# A minibinder against a DUF3037 domain-containing protein

The starting design was a 66-residue minibinder that laid a loop, a sheet and a helix against a DUF3037 domain-containing protein from Bacteroidota. All structures and binding outcomes here were computed, and none was measured.

Target: MKSCIIYKTFKDEYKIVAQCETSAGYLLAVTPVFIIPVNCSDEDLFSTILKVLNNSTEKVKAPARDDFPELQKKMLIDLQEKSFTKLYTGSTSCEIRVKDKILCIYPNTLLTAGKPRDGLSWIEEDKVVIEENAVNVDNLVLQVKELLGRKYY

Starting binder: DKENLSVDLGNVFLAEDPETGEELVLFPFRDKKGNLLLYAQTDGKIYYIKKLTEEELEEIREKFFE

The two are predicted to dock like this:
């Protein structure tokens, strides 16, 4: 499994972060965050996504309860965001998952309508599916940009 | 199903079982079918707890953030 999250902020930046499998079996976003301007070349966006997906294959220890506040702070620093709620209201996002030679791109919406504090959830019915061996600059970047251009909230 | 679970660092609840004192991390999550689910982590393992309503999620938020 390879996975990442891509945010497109209203300040015209992409923020791209790996999701790693934890020892408890769930995916968790792990620093570093890669920040590039939205006016980057398609090749720069593509290579950054692939780099982050390759970084996501590292398995990590599931954090203990007392580790979460510091993980949250470090993630916000690396994201260059004041809070998760402000990130969610100030961006669109999608999640990429690569499993069984299939790449899926899921656009995100709010977990709870009208309540950005509750976090995000992917939209299964709007996913884009690409065979991994057919992935290239044009089809990956085009689909990512299309999904990030939608307003679900 | 835990294989589809992505934990949102912006939406975890740091909790304690009031009867046992057990330290918990609660993860609300929406599955592919749109069901709102609650998971808990304790001792490095994750457990499914229950299906939630939005009202129950609000009650959890009030309990653990107040």
């Amino acid at each position: 499994m390879k996975s990442c999250i891509i945010y497109k902020t209203f300040k015209d930046e992409y923020k791209i972060v790996a999701q790693c499998e934890t020892s408890a079996g769930y995916l968790l976003a792990v620093t570093p965050v890669f920040i590039i301007p939205v006016n980057c070349s398609d090749e720069d966006l593509f290579s950054t996504i692939l780099k982050v997906l390759n970084n996501s294959t590292e398995k990590v220890k599931a954090p203990a309860r007392d580790d979460f506040p510091e993980l949250q702070k470090k993630m916000l620093i690396d994201l260059q965001e004041k809070s998760f709620t402000k990130l969610y209201t100030g961006s669109t996002s999608c999640e990429i998952r690569v499993k069984d030679k299939i790449l899926c791109i899921y656009p995100n919406t709010l977990l709870t309508a009208g309540k950005p504090r509750d976090g995000l959830s992917w939209i299964e019915e709007d996913k884009v599916v690409i065979e991994e061996n057919a992935v290239n600059v044009d089809n990956l970047v085009l689909q990512v940009k299309e999904l990030l251009g939608r307003k679900y909230y | 199903d835990k294989e589809n679970l992505s934990v949102d660092l912006g939406n975890v609840f740091l909790a304690e079982d009031p009867e046992t004192g057990e330290e918990l991390v609660l993860f609300p999550f929406r599955d592919k079918k749109g069901n709102l689910l609650l998971y808990a982590q304790t001792d490095g393992k994750i457990y499914y707890i229950k299906k939630l309503t939005e009202e129950e999620l609000e009650e959890i938020r009030e309990k653990f953030f107040e």

The binder's N-terminal loop made backbone hydrogen bonds with target Leu27, while binder Leu9 nestled among target Leu28, Phe68, Met75 and Phe84. The sheet covered target Tyr26, Arg65 and Phe68, and the helix reached target Lys115 and Asp118. Each variant was compared with its parent, the best design so far, and replaced it only if predicted to bind better.

## The N-terminal loop and first strand

Carrying p.Leu9Gly + p.Leu14Phe + p.Glu23Pro, the binder was predicted to bind less well than the parent. Glycine gave up the hydrophobic contacts of Leu9, and the pose changed, with binder Phe14 now against target Leu28 and Phe84. The emptied pocket may have invited that shift.

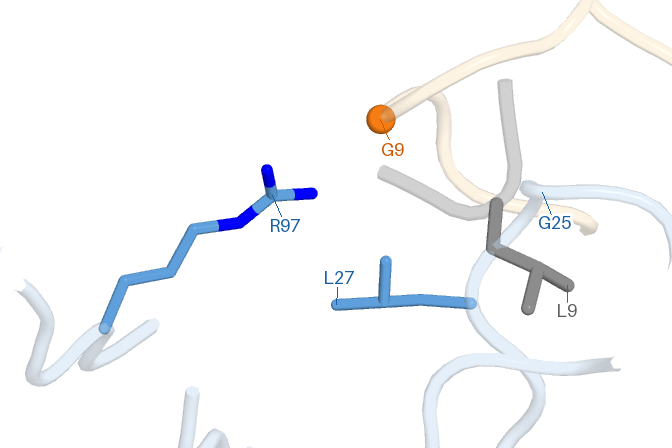
p.Leu9Gly, with the old binder laid onto the new pose, the old side chain gray, the new residue orange, and target Gly25, Leu27 and Arg97 blue. Here and below, any dashes link polar atoms that lie close in one sampled model; a bond that most other predictions lack is treated as absent in the text.

The p.Leu5Ile + p.Val12Ala variant looked like neither a better nor a worse binder in the prediction. Binder Ile5 kept the backbone bond to target Leu27 but left Tyr26, while binder Ala12 settled against target Phe68. Gains and losses perhaps cancelled.

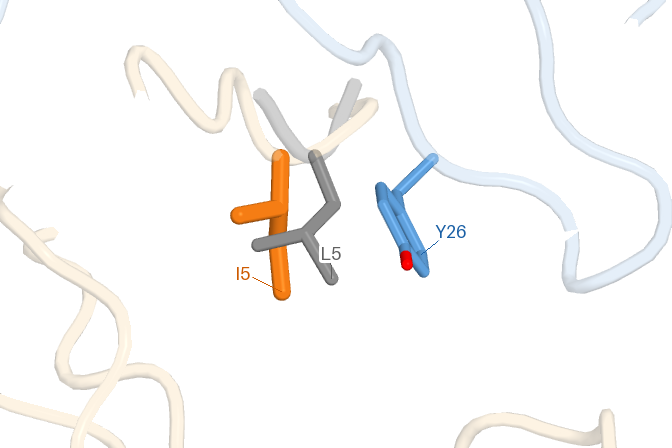
p.Leu5Ile beside target Tyr26.

The p.Leu9Pro + p.Leu14Tyr + p.Ile46Phe change seemed to hurt predicted binding. Both new aromatics kept their predecessors' contacts, but proline no longer reached target Phe68 or Met75, suggesting a poorly filled pocket.

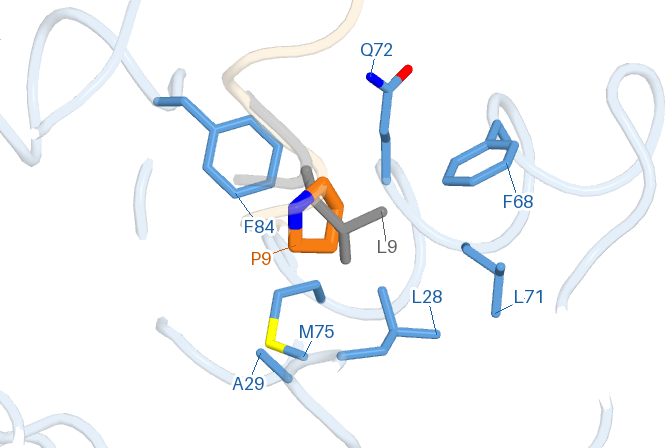
p.Leu9Pro among target Leu28, Phe68, Gln72, Met75 and Phe84.

With p.Asp8Ile + p.Leu57Asn, modelled binding was essentially unchanged. The binder's loop traded hydrogen bonds to target Tyr88 and Leu120 for packing against Leu120, while its helix gained a hydrogen bond to target Asp118, possibly in compensation.

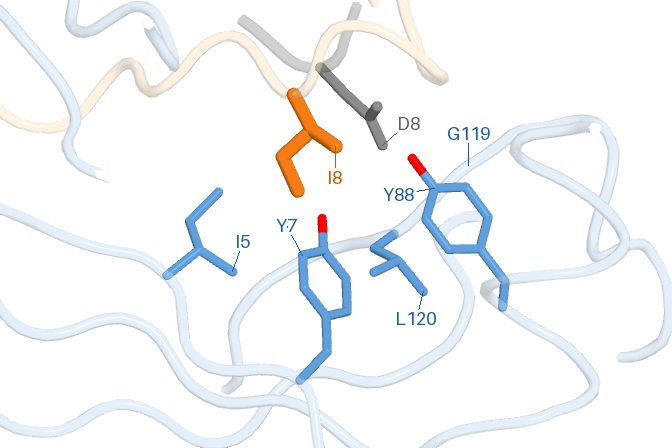
p.Asp8Ile near target Tyr7, Tyr88 and Leu120.

The p.Leu14Glu + p.Arg30Lys variant was predicted to be a worse binder. Lysine preserved the contacts with target Leu111, but glutamate lost target Phe68. A carboxylate probably suited that ring poorly, even with target Arg65 nearby.

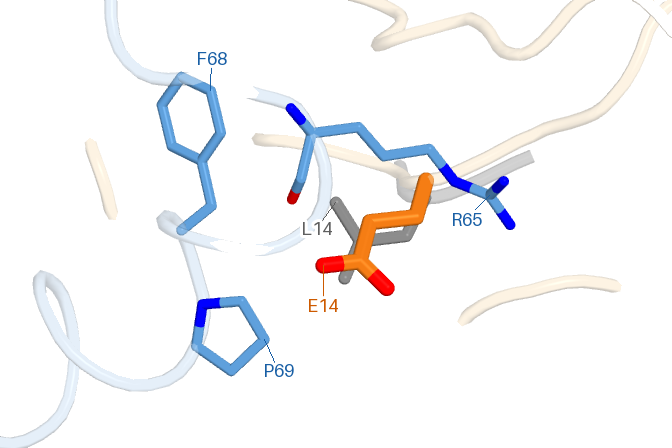
p.Leu14Glu beside target Arg65, Phe68 and Pro69.

## The sheet and its flanking contacts

The p.Ala15Gln + p.Phe27Tyr + p.Leu36Tyr change seemed to hurt predicted binding badly. The original residues had engaged target Arg65, Tyr26, Phe68 and Leu111. No reliable pose emerged, so the contacts could not explain the loss.

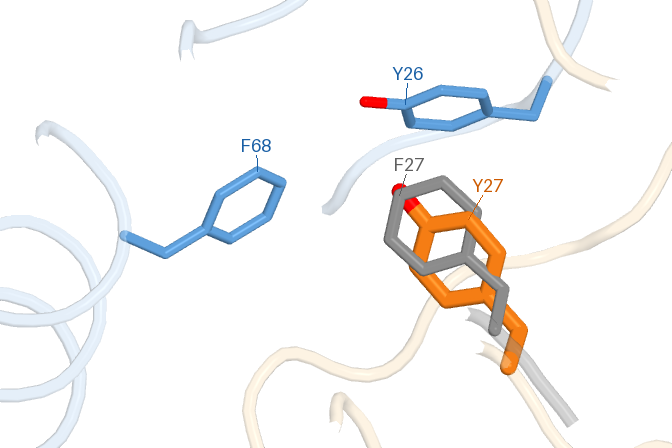
p.Phe27Tyr with target Tyr26 and Phe68.

Carrying p.Glu3Gln + p.Arg30Val + p.Gly44Leu, the binder was severely impaired in modelled binding. Glutamine gave up the salt bridge to target Lys99, valine could not donate arginine's hydrogen bond to the backbone of target Leu111, and leucine found no lasting partner. Any of these might have contributed.

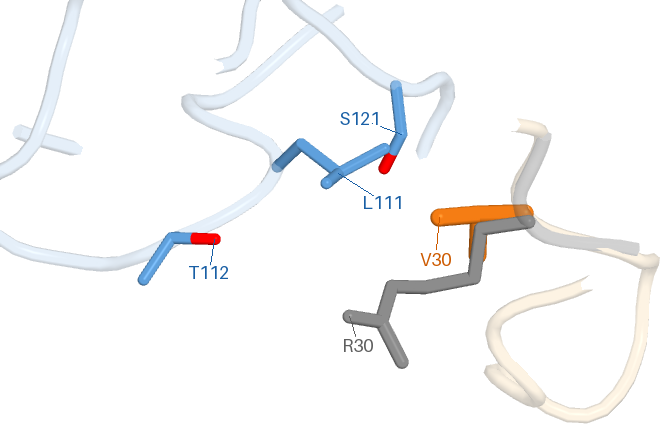
p.Arg30Val near target Leu111, Thr112 and Ser121.

The p.Ser6Ile + p.Ile46Val + p.Glu58Asp variant looked like a better binder in the prediction, and became the parent. In the binder's loop, isoleucine exchanged serine's hydrogen bonds to target Glu95 and Arg97 for packing against Leu27 and Trp122. Binder Val46 and Asp58 kept their respective partners, target Tyr26 and Lys115. Burying nonpolar surface was a plausible benefit, although isoleucine was never tested alone.

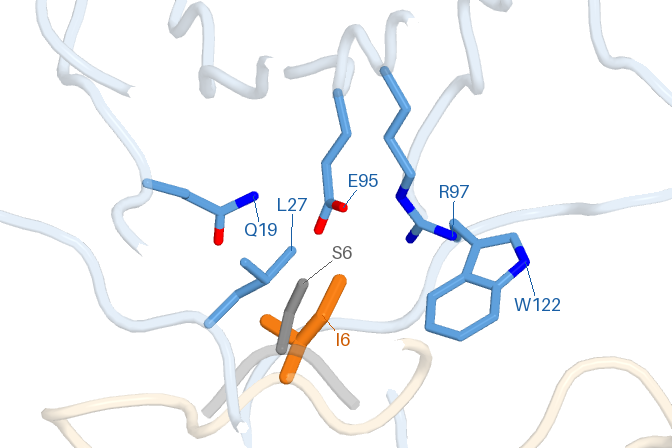
p.Ser6Ile among target Leu27, Glu95, Arg97 and Trp122.

The p.Glu3Gln + p.Leu14Arg + p.Phe27Tyr change was predicted to hurt greatly. The model found no dependable pose. Putting a positive charge beside target Arg65 may have been costly, as may adding a hydroxyl near target Tyr26 and Phe68.

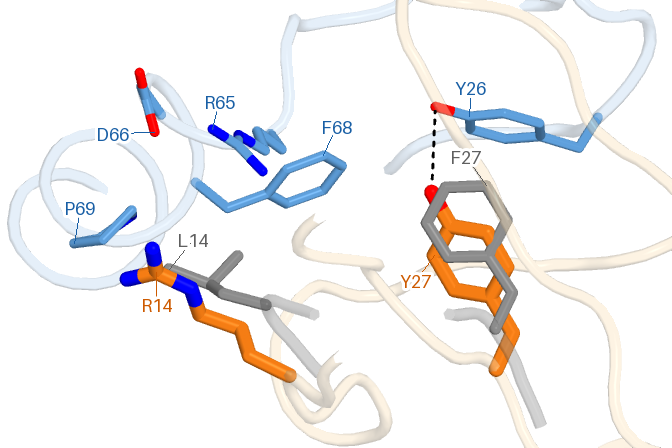
p.Leu14Arg + p.Phe27Tyr with target Tyr26, Arg65, Phe68 and Pro69.

With p.Val25Trp + p.Gln41Met, the binder was impaired in predicted binding. Tryptophan added contact with target Pro69, but its neighbour, binder Leu14, lost target Arg65, hinting at crowding. Methionine still touched target Tyr26 but lacked glutamine's hydrogen bonds to that residue and to the Pro63 backbone.

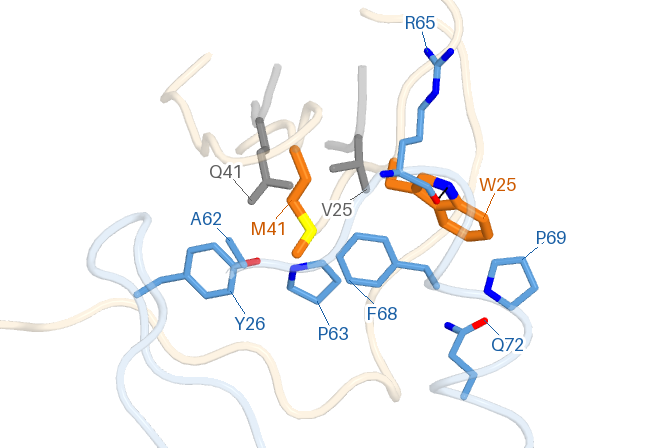
p.Val25Trp + p.Gln41Met near target Tyr26, Pro63, Arg65 and Phe68.

The p.Ile6Thr + p.Asp8Asn + p.Lys32Glu variant looked like a worse binder in the model. Binder residues 6 and 32 both lost target Trp122, and residue 8 lost its hydrogen bond to target Tyr88. Binder Glu32 also faced target Glu124, presumably an unfavorable pairing.

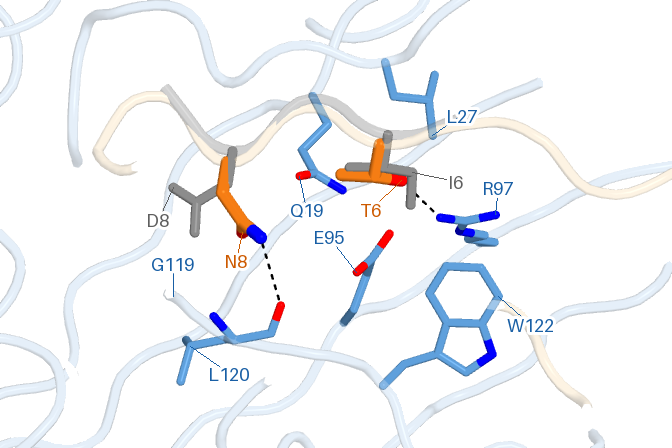
p.Ile6Thr + p.Asp8Asn near target Leu27, Arg97, Leu120 and Trp122.

## The strands, helix and tail

The p.Ala15Val + p.Arg61Asn change seemed to hurt computed binding. Valine kept the backbone bond to target Arg65. On the binder's helix, asparagine reduced a salt bridge with target Asp118 to a neutral hydrogen bond and lost contact with Arg117, a likely cost.

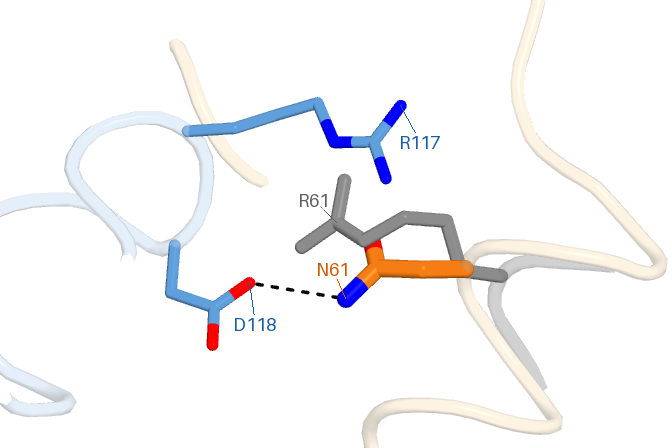
p.Arg61Asn beside target Arg117 and Asp118.

Carrying p.Glu23Pro + p.Phe29His, the binder was improved in predicted binding and became the parent. Proline stayed against target Arg65 while removing a negative charge near Asp66, which may have eased repulsion. Histidine left target Trp122, which binder Asn4 picked up. Proline had also appeared in the weaker first variant, so it was no guarantee of improvement.

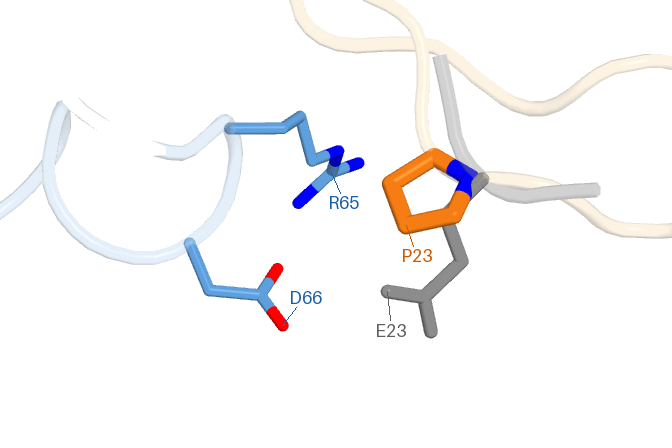
p.Glu23Pro beside target Arg65 and Asp66.

The p.Leu5Val + p.Leu14Phe variant was modelled as a worse binder. Both residues kept their partners, but binder Ala15 lost its backbone bond to target Arg65. The larger ring next door may have nudged the strand.

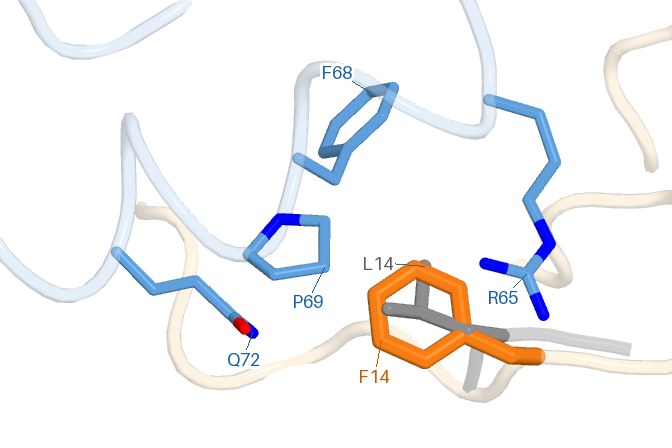
p.Leu14Phe near target Arg65, Phe68, Pro69 and Gln72.

The p.Ala15Gln + p.Arg30Asn change seemed to hurt predicted binding sharply. Glutamine retained the backbone bond to target Arg65, while asparagine bonded to target Ser121 instead of the Leu111 backbone. Reach may have mattered, although lysine had kept that bond in another weaker variant.

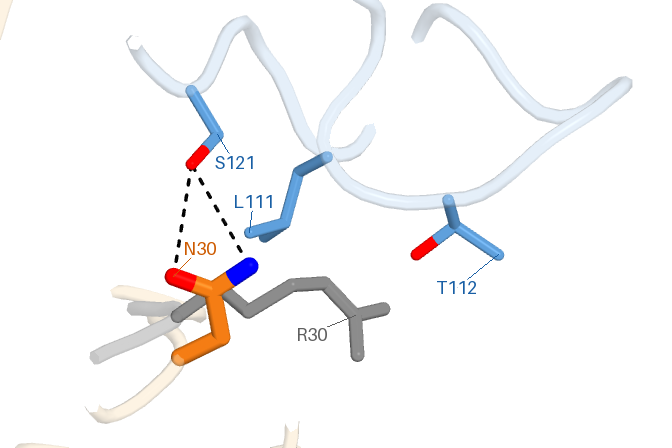
p.Arg30Asn near target Leu111, Thr112 and Ser121.

With p.Val12Ile + p.Phe27Tyr + p.Arg61Val, the binder was greatly impaired in computed binding. Isoleucine lost a backbone bond to target Arg117, tyrosine only grazed target Tyr26 and Phe68, and valine gave up the salt bridge to target Asp118. Every variant containing binder Tyr27 had fared far worse, suggesting a poorly tolerated hydroxyl, though it never came alone.

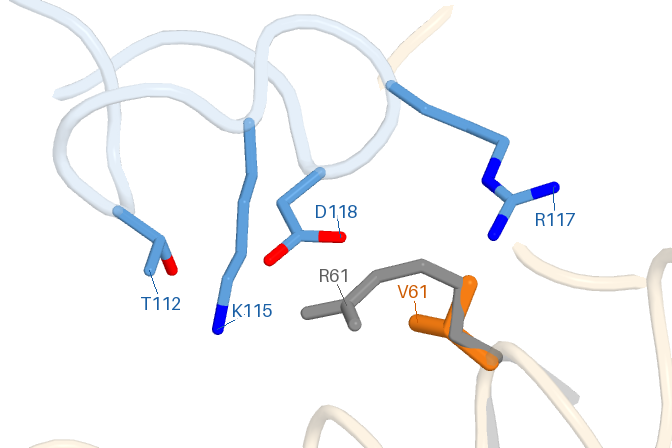
p.Arg61Val near target Lys115, Arg117 and Asp118.

The p.Ala15Pro + p.Gln41Glu variant looked like a far worse binder in the prediction. With no trustworthy pose, only general chemistry offered clues. Proline lacks the backbone NH that strands use for hydrogen bonding, and glutamate cannot donate a bond to the carbonyl of target Pro63.

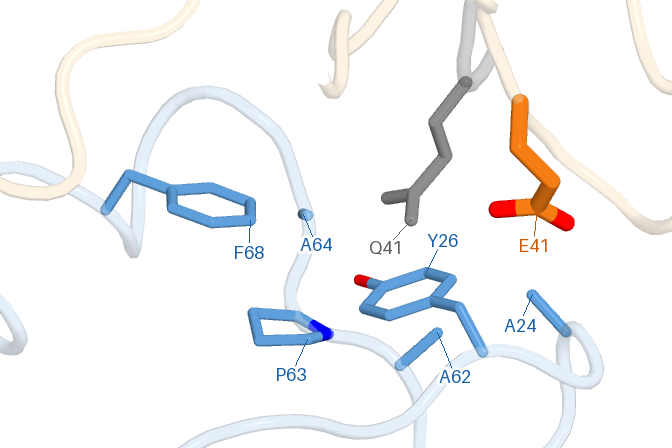
p.Gln41Glu, laid onto the earlier design's pose, near target Tyr26, Pro63 and Phe68.

The p.Asn11Phe + p.Val25Thr change was predicted to hurt a great deal. Phenylalanine gained packing against target Asp118 and Gly119, but the more polar threonine lost target Arg65. The binder's N-terminus also let go of target Arg97, so the damage may have spread beyond the substituted sites.

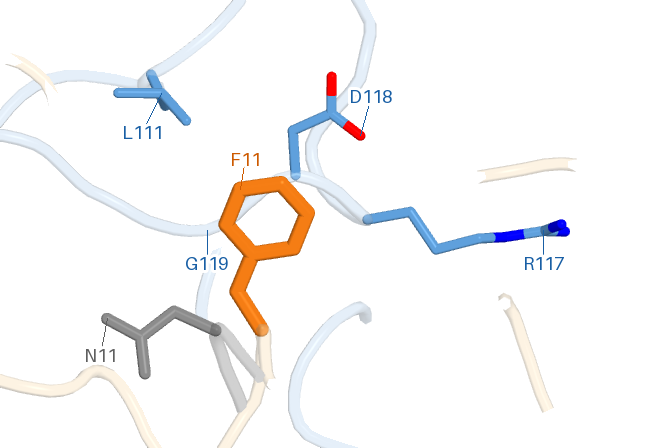
p.Asn11Phe near target Leu111, Arg117, Asp118 and Gly119.

Carrying p.Asp43Asn + p.Phe65Glu, the binder was improved in modelled binding and replaced the parent. Neither position, one in a loop and one in the tail, held a stable target contact before or after, so the contacts left this gain unexplained.

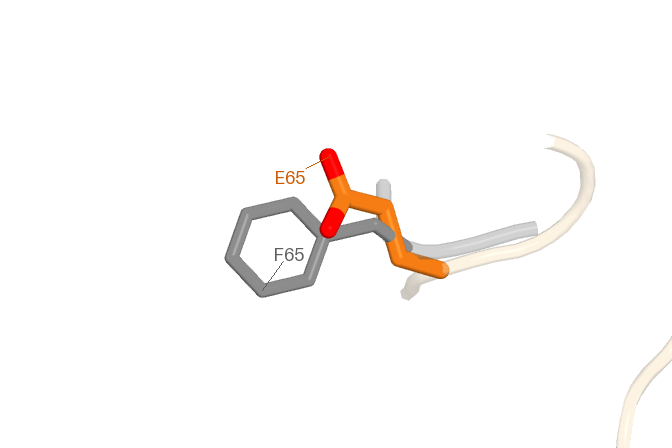
p.Phe65Glu, with no target residue close enough to be drawn.

## The interface as a whole

That variant was the overall best, predicted to bind far better than the start, with a confidently modelled interface. It carried p.Ser6Ile + p.Glu23Pro + p.Phe29His + p.Asp43Asn + p.Ile46Val + p.Glu58Asp + p.Phe65Glu.

Final binder: DKENLIVDLGNVFLAEDPETGEPLVLFPHRDKKGNLLLYAQTNGKVYYIKKLTEEELDEIREKFEE

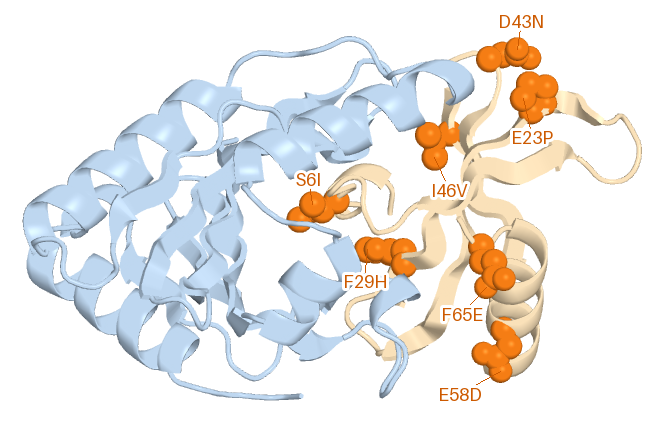
The final complex, with the target pale blue, the binder pale orange, and side chains differing from the start as orange spheres.

Because substitutions always came in groups, the lesson at each position remained an inference. The predictions favored a binder loop paired through its backbone with target Leu27 and Ala29, with Ile6 against target Trp122 and Leu9 filling the pocket around target Phe68, Met75 and Phe84. On the sheet, they favored nonpolar Leu14, Val25 and Phe27 over target Phe68, a small Ala15, and an uncharged residue 23 near target Asp66.

Among polar contacts, they favored binder Gln41 bonding to target Tyr26 and Pro63, binder Arg30 reaching the backbone of target Leu111, and binder Arg61 pairing with target Asp118. The substitutions they suggested avoiding were glycine or proline at binder position 9, charged or aromatic residues at 14, replacements for alanine at 15, tryptophan or threonine at 25, tyrosine at 27, and shorter side chains at 30 and 61.